Substitutions in a minibinder against a CoA-binding protein from Nitrososphaerota

Target sequence: MKRDGHTDEQIRTMLEGARRVAVVGMSRSAAKAAGHIPRYLDGCGYDVVPVNPNAKHICGRRSYSHIAEVEGKIDIVDVFRPSDQAASVVREALAKRPGMIWLQEGIYSGEAEELARREGVPLVYNRCIMVEHRRLVGAGGHQAR

Starting binder sequence: SEELREDAVEFFKFLYRLYKEMREAGFSRAEIRRFLLESIQEFLKAMGIRLPDKDVEKLTRAVLEAFERLAREEGR

This is the structural model for those sequences.
Amino acid sequence: MKRDGHTDEQIRTMLEGARRVAVVGMSRSAAKAAGHIPRYLDGCGYDVVPVNPNAKHICGRRSYSHIAEVEGKIDIVDVFRPSDQAASVVREALAKRPGMIWLQEGIYSGEAEELARREGVPLVYNRCIMVEHRRLVGAGGHQAR
Amino acid sequence: SEELREDAVEFFKFLYRLYKEMREAGFSRAEIRRFLLESIQEFLKAMGIRLPDKDVEKLTRAVLEAFERLAREEGR
């Protein structure tokens, strides 16, 4: 069991059931984790929604300045912001009542964890969603493109 | 170009981190090689670079071998 306390079954179920993934801090650069990992998710069939105020479009998709602007249900909020910004990002994300919030590898905030716990929203942290998807769901998981 | 070289270096660093994560997660060498191949293919596509499949496979093998050497030198 990873330090965030979620079992493999819990993670697999969420990844298999999710459709819309809002990516906070998504990058246009395919060379960076924040650019490559969302492209992987898109290729798996997820509805990837960029949230980055510094770009109008990323990967042919409209990029939103704030997660509050994203319409409809968000299943996973995938966060590529530094640990010292994580609580602020999580507070904004919780207003959307997502199914899960995912802090990528190297990102942890005790404040963010407490915020999510109080709202009853699962928080995964310090894990790479791409590696976990490959491990638990496998290649072509959420409908291969 | 200099920008392409910078992007390649950044991507190589990201791939090495992925390699280490996958190794720690218990992926086999074959599984890691396949994932690296897919990641390299996606990067090349995003950069507008087209290579024959056999050349991408050769590149992937060289990258994996380099990562295995780096990991040994770090004392894993």
């Amino acid at each position: 069991m990873k330090r965030d306390g979620h079992t493999d079954e819990q993670i697999r179920t969420m990844l298999e059931g999710a459709r819309r993934v809002a990516v906070v801090g998504m990058s246009r650069s395919a060379a960076k984790a924040a650019g490559h990992i969302p492209r992987y998710l898109d290729g798996c069939g997820y509805d990837v929604v960029p949230v980055n105020p510094n770009a109008k479009h990323i990967c042919g998709r409209r990029s939103y300045s704030h997660i509050a602007e994203v319409e409809g249900k968000i299943d996973i909020v995938d966060v590529f912001r530094p640990s010292d910004q994580a609580a602020s990002v999580v507070r904004e994300a919780l207003a959307k009542r997502p199914g899960m919030i995912w802090l990528q590898e190297g990102i942890y905030s005790g404040e963010a964890e407490e915020l999510a716990r109080r709202e009853g929203v699962p928080l995964v942290y310090n894990r790479c969603i791409m590696v976990e998807h490959r491990r638990l769901v496998g290649a072509g998981g959420h409908q291969a493109r | 170009s200099e920008e392409l070289r910078e992007d390649a270096v950044e991507f190589f660093k990201f791939l090495y981190r992925l390699y280490k994560e996958m190794r720690e997660a218990g992926f086999s060498r074959a599984e890691i090689r396949r994932f690296l191949l897919e990641s390299i293919q996606e990067f090349l596509k995003a950069m507008g670079i087209r290579l024959p499949d056999k050349d991408v496979e050769k590149l992937t093998r060289a990258v994996l071998e380099a990562f295995e050497r780096l990991a040994r030198e770090e004392g894993r």

All structures and binding outcomes described here came from a predictive model, and none was measured.

1. E10Y/F11Y/F27M underperformed the starting sequence in silico by a wide margin. In the binder's first helix, Y10 reached target K32 as well as A31, but Y11 kept only A31 and gave up target H36. In the binder's loop, M27 held target R135 and lost R134. Binder F14 and L18 also left target M130, so the packing seemed to have shifted away from this hydrophobic side chain.

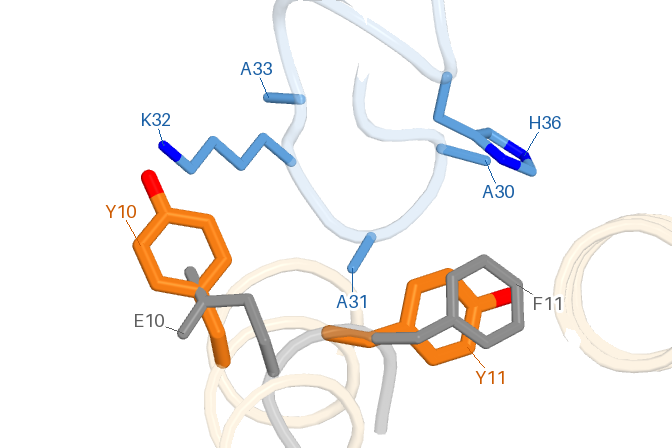
F11Y and E10Y beside target A31, K32 and H36, with old side chains in gray, new ones in orange and target residues in blue. Throughout, dashed lines are the polar contacts of just the one model drawn; only those that persist from model to model count as bonds in the text.

2. Predicted affinity was lower for R17Q/A46E. Binder R17 had only grazed target A33, and Q17 made no lasting contact. On the second helix, E46 packed against target A30 and formed a salt bridge with R39. That pairing may have been outweighed by losses elsewhere: binder E10, F14 and F43 came away from target A31, M130 and A30, respectively.

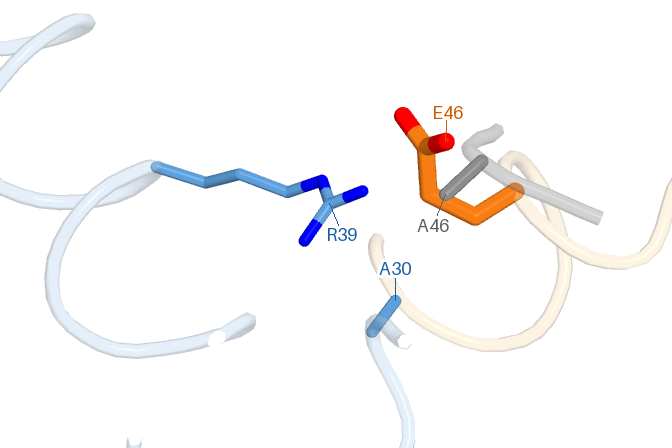
A46E with target A30 and R39.

3. With D7E/F14R/F35Y, computed binding fell sharply, and the model could not place the mutant reliably. In the parent sequence, D7 had rested on target A31, F14 on A33, H36, I37 and M130, and F35 on Y40, M130 and R134. A charged arginine in the largely nonpolar site of F14 was a plausible cause, although the other substitutions could have contributed.

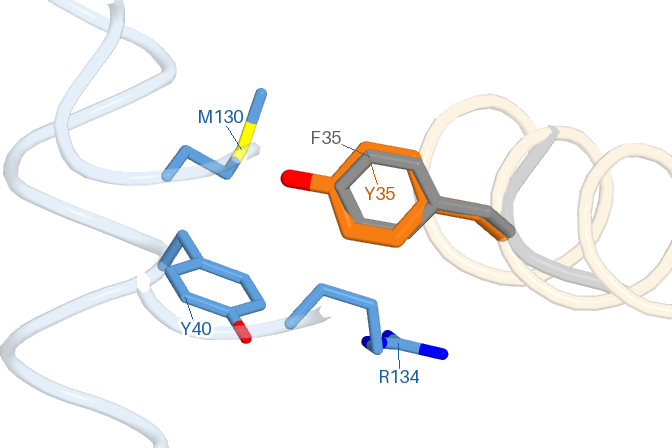
F35Y laid onto the parent's pose, near target Y40, M130 and R134.

4. The modelled interface deteriorated with A25E/F27M. Where alanine had hardly reached target R135, binder E25 made salt bridges with R3 and R135, but it also sat near the like charge of target E132. M27 again lacked the phenylalanine's contact with target R134, while binder L18 left M130 and F35 left Y40. The new ion pairs apparently did not make up for the repulsion and altered packing.

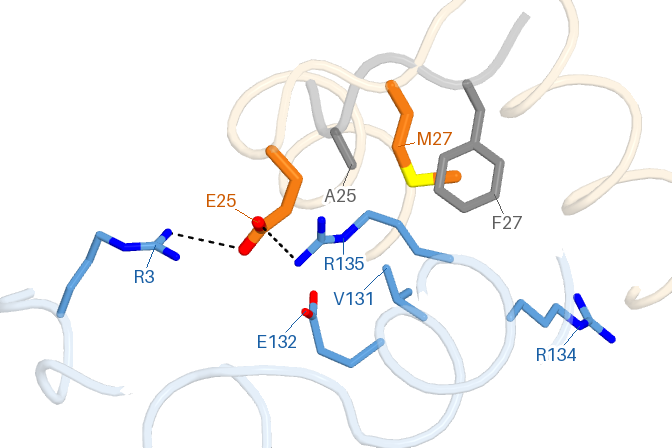
A25E and F27M among target R3, E132, R134 and R135.

5. R17K/E38G was much less likely to bind, by the model. Binder K17 lay against target E105, and S39 gained a hydrogen bond to target H36, but G38 could not make the glutamate's salt bridge with target R134. Glycine also tends to destabilize helices, so this substitution may have cost the second helix both a charge partner and some rigidity.

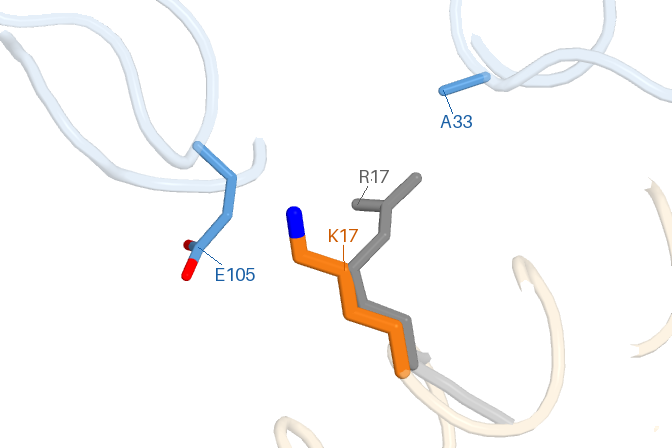
R17K with target A33 and E105.

6. F11W/F35D/F43D had far lower predicted affinity, and no dependable complex emerged. Binder F11 had packed against target A31 and H36, F35 against Y40, M130 and R134, and F43 against A30 and A31. Aspartate offers little nonpolar surface and is costly to bury, which probably made it a poor replacement for either ring. The effect of the bulkier W11 could not be separated.

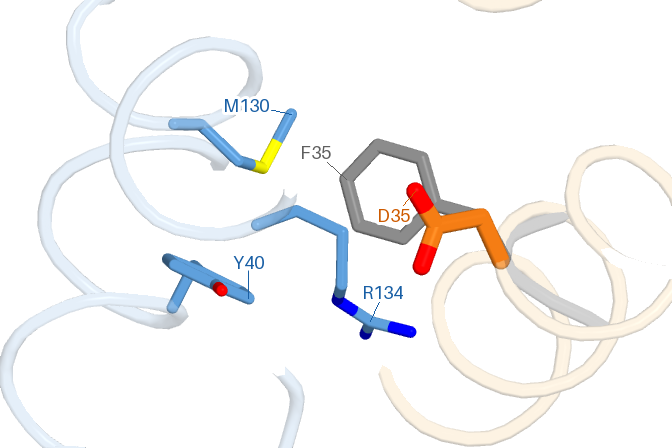
F35D superimposed on the parent's pose, with target Y40, M130 and R134.

7. Computed binding dropped steeply for F11L/L36F, whose position on the target was left uncertain. Leucine kept binder position 11 hydrophobic but removed the flat ring that had lain against target A31 and H36. Binder L36 had made no persistent target contact, so any harm from a larger residue there might have come through the binder's own fold.

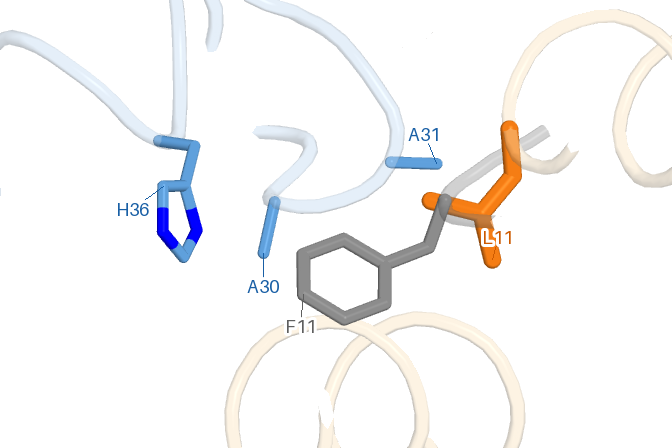
F11L near target A30, A31 and H36.

8. F27Y/F43L strongly underperformed the parent sequence in silico. Binder L43 preserved the contacts with target A30 and A31, whereas Y27 retained R135 but lost R134, making the loop substitution the likelier problem. Binder L18 also left target M130, and F35 left Y40. A new backbone hydrogen bond from binder F11 to target A31 and a salt bridge from binder E42 to target R134 did not appear to compensate.

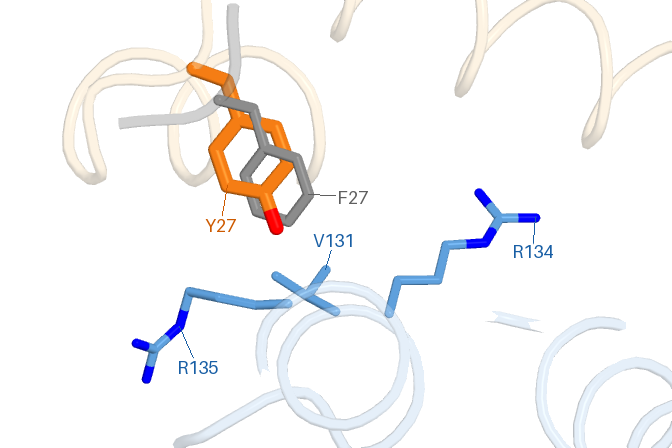
F27Y alongside target V131, R134 and R135.

9. By the model, F11L/S39A/F43V was far less likely to bind, and it found no convincing placement. Binder F11 and F43 had both packed on target A31, one from each helix, while S39 had just brushed H36. Shrinking both rings probably left this patch poorly covered, and valine is also less suited to a helix.

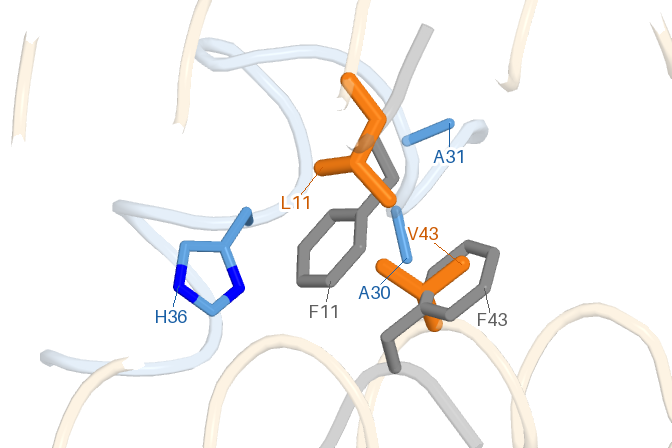
F43V and F11L around target A30, A31 and H36.

10. The modelled interface deteriorated severely with S39A/E42S/F43P, leaving no trustworthy pose to examine. All of these substitutions lay in the binder's second helix, where S39 and E42 had faced target H36, and F43 had covered A30 and A31. Proline lacks the backbone hydrogen a helix needs, so P43 could have distorted this stretch as well as removing the ring.

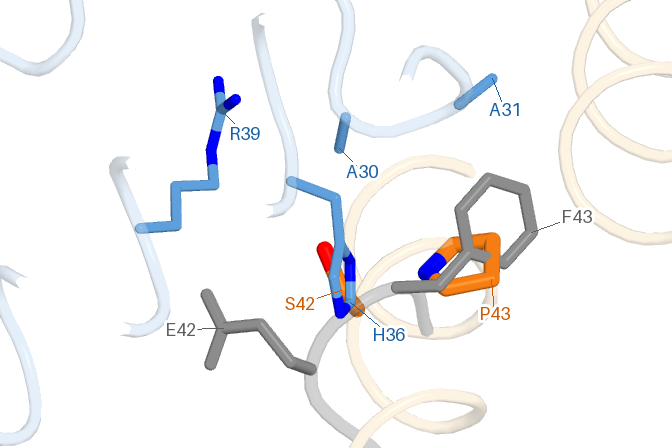
E42S and F43P placed on the parent's pose, with target A30, A31, H36 and R39.

11. Predicted affinity was much lower for F14Q/E38W, which the model could not dock with confidence. Glutamine put a polar group where binder F14 had packed among target A33, H36, I37 and M130. Tryptophan removed the negative charge that had paired with target R134. Either loss could have accounted for the result.

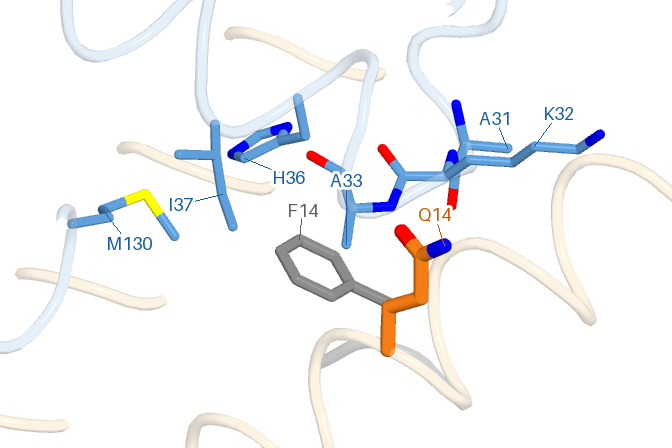
F14Q overlaid on the parent's pose, among target A33, H36, I37 and M130.

12. E10D/E42A outperformed the parent sequence in silico. Binder E10 had simply packed on target A31, whereas the shorter D10 formed a salt bridge with K32, suggesting that its carboxylate was better placed for that lysine. A42 kept only a marginal contact with target H36, where the glutamate had packed. Their separate contributions were unknown, and both were carried forward as this mutant became the parent sequence.

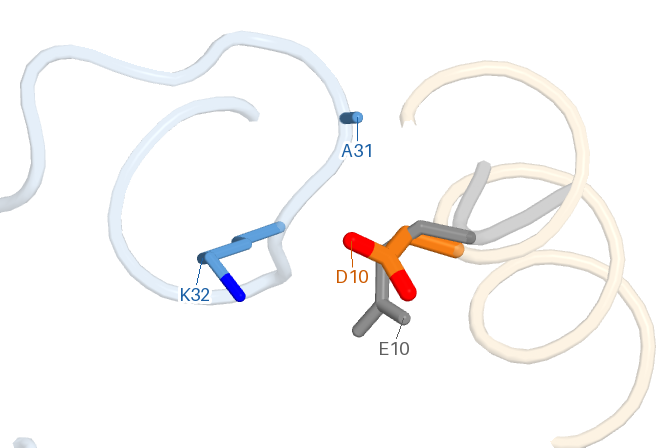
E10D next to target A31 and K32.

13. Computed binding was essentially unchanged by R34E/A46E. Binder position 34 only skimmed target R134 with either charge. E46 again packed on target A30 and formed a salt bridge with R39, with no evident benefit, perhaps because exposed ion pairs compete with water. This hinted that E46 alone did not explain the decline in mutant 2. Neither substitution was kept.

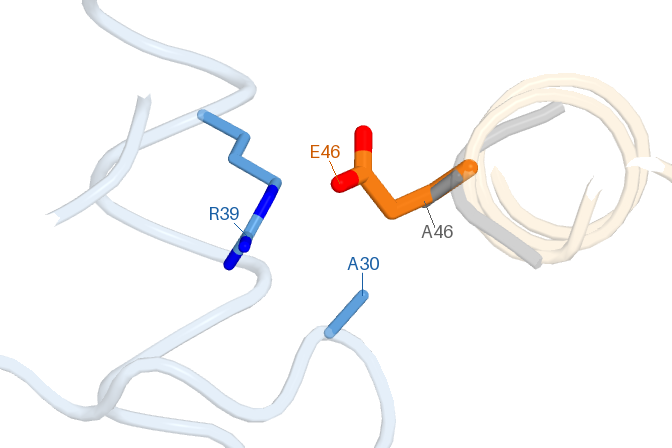
A46E facing target A30 and R39.

14. E38H/A42T underperformed heavily in silico. Binder H38 lost the salt bridge with target R134 and made only glancing contact with Y40, while T42 added packing against target H36 and R39. As with glycine and tryptophan at position 38, the missing negative charge was a likely cause, though threonine's weak helix preference may also have mattered.

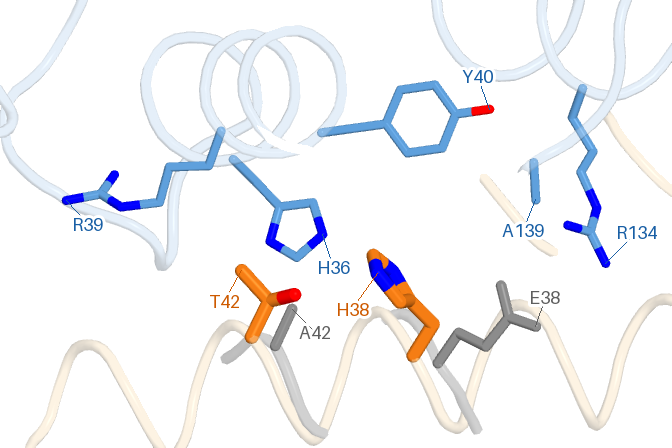
E38H and A42T with target H36, R39, Y40 and R134.

15. D7W/R34K/E38Q was far less likely to bind, by the model, and had no reliable bound arrangement. Glutamine preserved the size of binder E38 without the charge that had attracted target R134. K34 was a conservative change at a peripheral site, but W7 added considerable bulk where aspartate had met target A31, so the lost charge was not the only candidate.

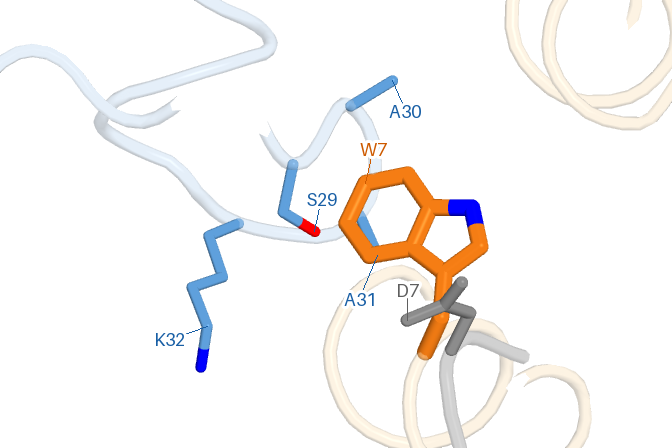
D7W set onto the parent's pose, near target S29, A30, A31 and K32.

16. With L18F/M22V/A25Q, computed binding went down a long way. The contacts did not readily explain it. Binder F18 extended from target M130 to V131 and R134, V22 still met V131, Q25 hydrogen bonded to E132 and R135, and S39 did so to H36. However, binder F27 lost target R134, possibly because the larger F18 crowded that area.

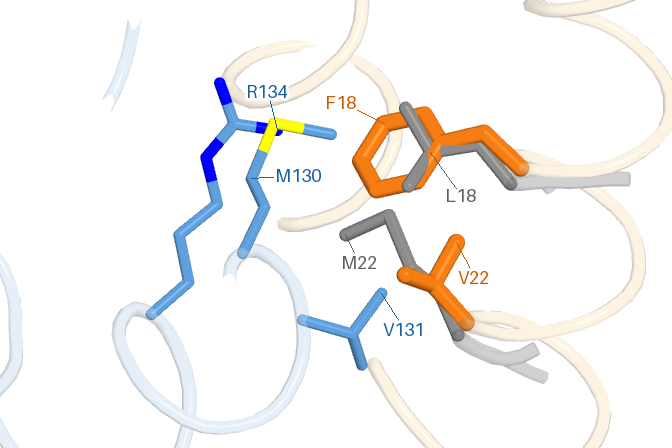
L18F and M22V against target M130, V131 and R134.

17. Predicted affinity fell greatly for F11L/F14Y/L18W, and its binding mode was unresolved. These substitutions ran along the face of the binder's first helix that had covered target A31, A33, H36, I37 and M130. Removing a ring at 11, adding a hydroxyl at 14 and enlarging 18 probably spoiled a close fit, even though the face remained mostly hydrophobic.

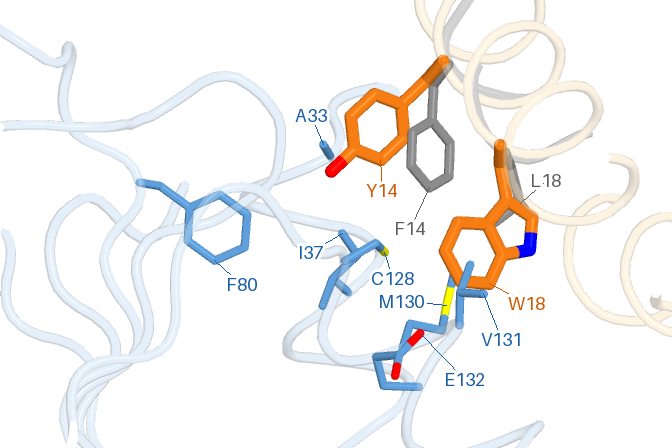
F14Y and L18W laid onto the parent's pose, near target A33, I37, M130 and V131.

18. The modelled interface improved with E21S/R34E/F35M. Binder E21 had packed on target E105, C128 and V131, with its negative charge close to that of E105. S21 replaced this with a hydrogen bond to E105, plausibly relieving the repulsion. M35 kept the phenylalanine's contacts with target Y40, M130 and R134, and E34 had no stable target contact. Serine seemed the likeliest contributor but was not tested alone. All three substitutions passed into the new parent sequence.

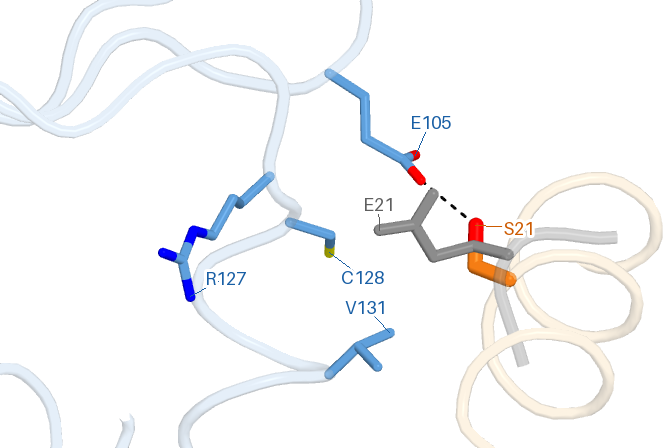
E21S with target E105, C128 and V131.

19. S28P/E31Q/F43L performed about the same as the parent sequence in silico and was not retained. Binder positions 28, in the loop, and 31, in the second helix, stayed clear of the target before and after, while binder R17 gained contact with target E105. L43 covered target A30 and A31 as phenylalanine had, which strengthened the suspicion that F27Y had been the main liability in mutant 8.

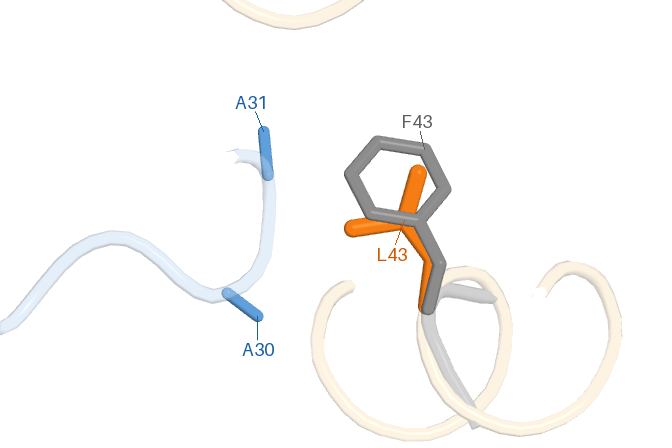
F43L beside target A30 and A31.

The best design was mutant 18, which carried E10D/E21S/R34E/F35M/E42A relative to the start. It had much higher predicted affinity than the starting sequence and a confidently modelled interface.

Final binder sequence: SEELREDAVDFFKFLYRLYKSMREAGFSRAEIREMLLESIQAFLKAMGIRLPDKDVEKLTRAVLEAFERLAREEGR

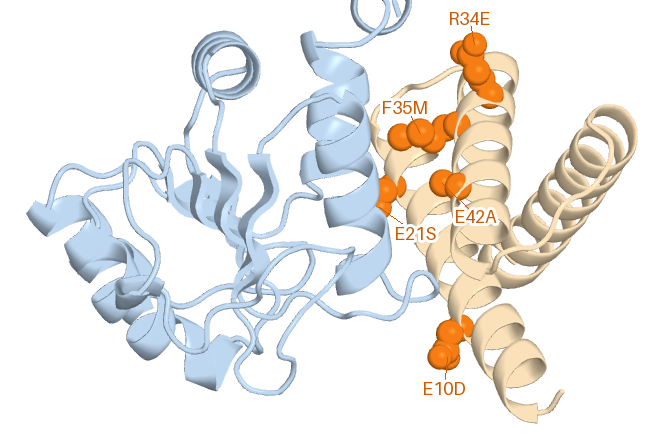
The final complex, with the target in pale blue, the binder in pale orange and side chains that differ from the start as orange spheres.

For this target, the predictions favored a close-fitting hydrophobic face on the binder: F11 against target A31 and H36, F14 among A33, H36, I37 and M130, L18 on M130, M22 on V131, and F27 across R134 and R135. Every mutant that altered one of these fared worse, although always alongside other substitutions. There was more latitude at binder position 35, where methionine or phenylalanine covered target Y40, M130 and R134, and at 43, where phenylalanine or leucine covered A30 and A31.

Around that face, the model preferred glutamate at binder position 38 to pair with target R134, aspartate at 10 for K32, and a small neutral hydrogen-bonding residue such as serine at 21 for E105. Binder D7 on target A31 and S39, hydrogen bonded to H36, completed the final interface. The predictions argued against removing the charge at 38, placing an acid beside target E105, enlarging 18, putting charged or polar groups at 14 or aspartate at 35 and 43, and introducing glycine or proline into the contacting part of the second helix. Extra salt bridges from binder positions 25 and 46 came with no computed gain, and the binder was best served in silico by matching nearby charges while leaving the central packing intact.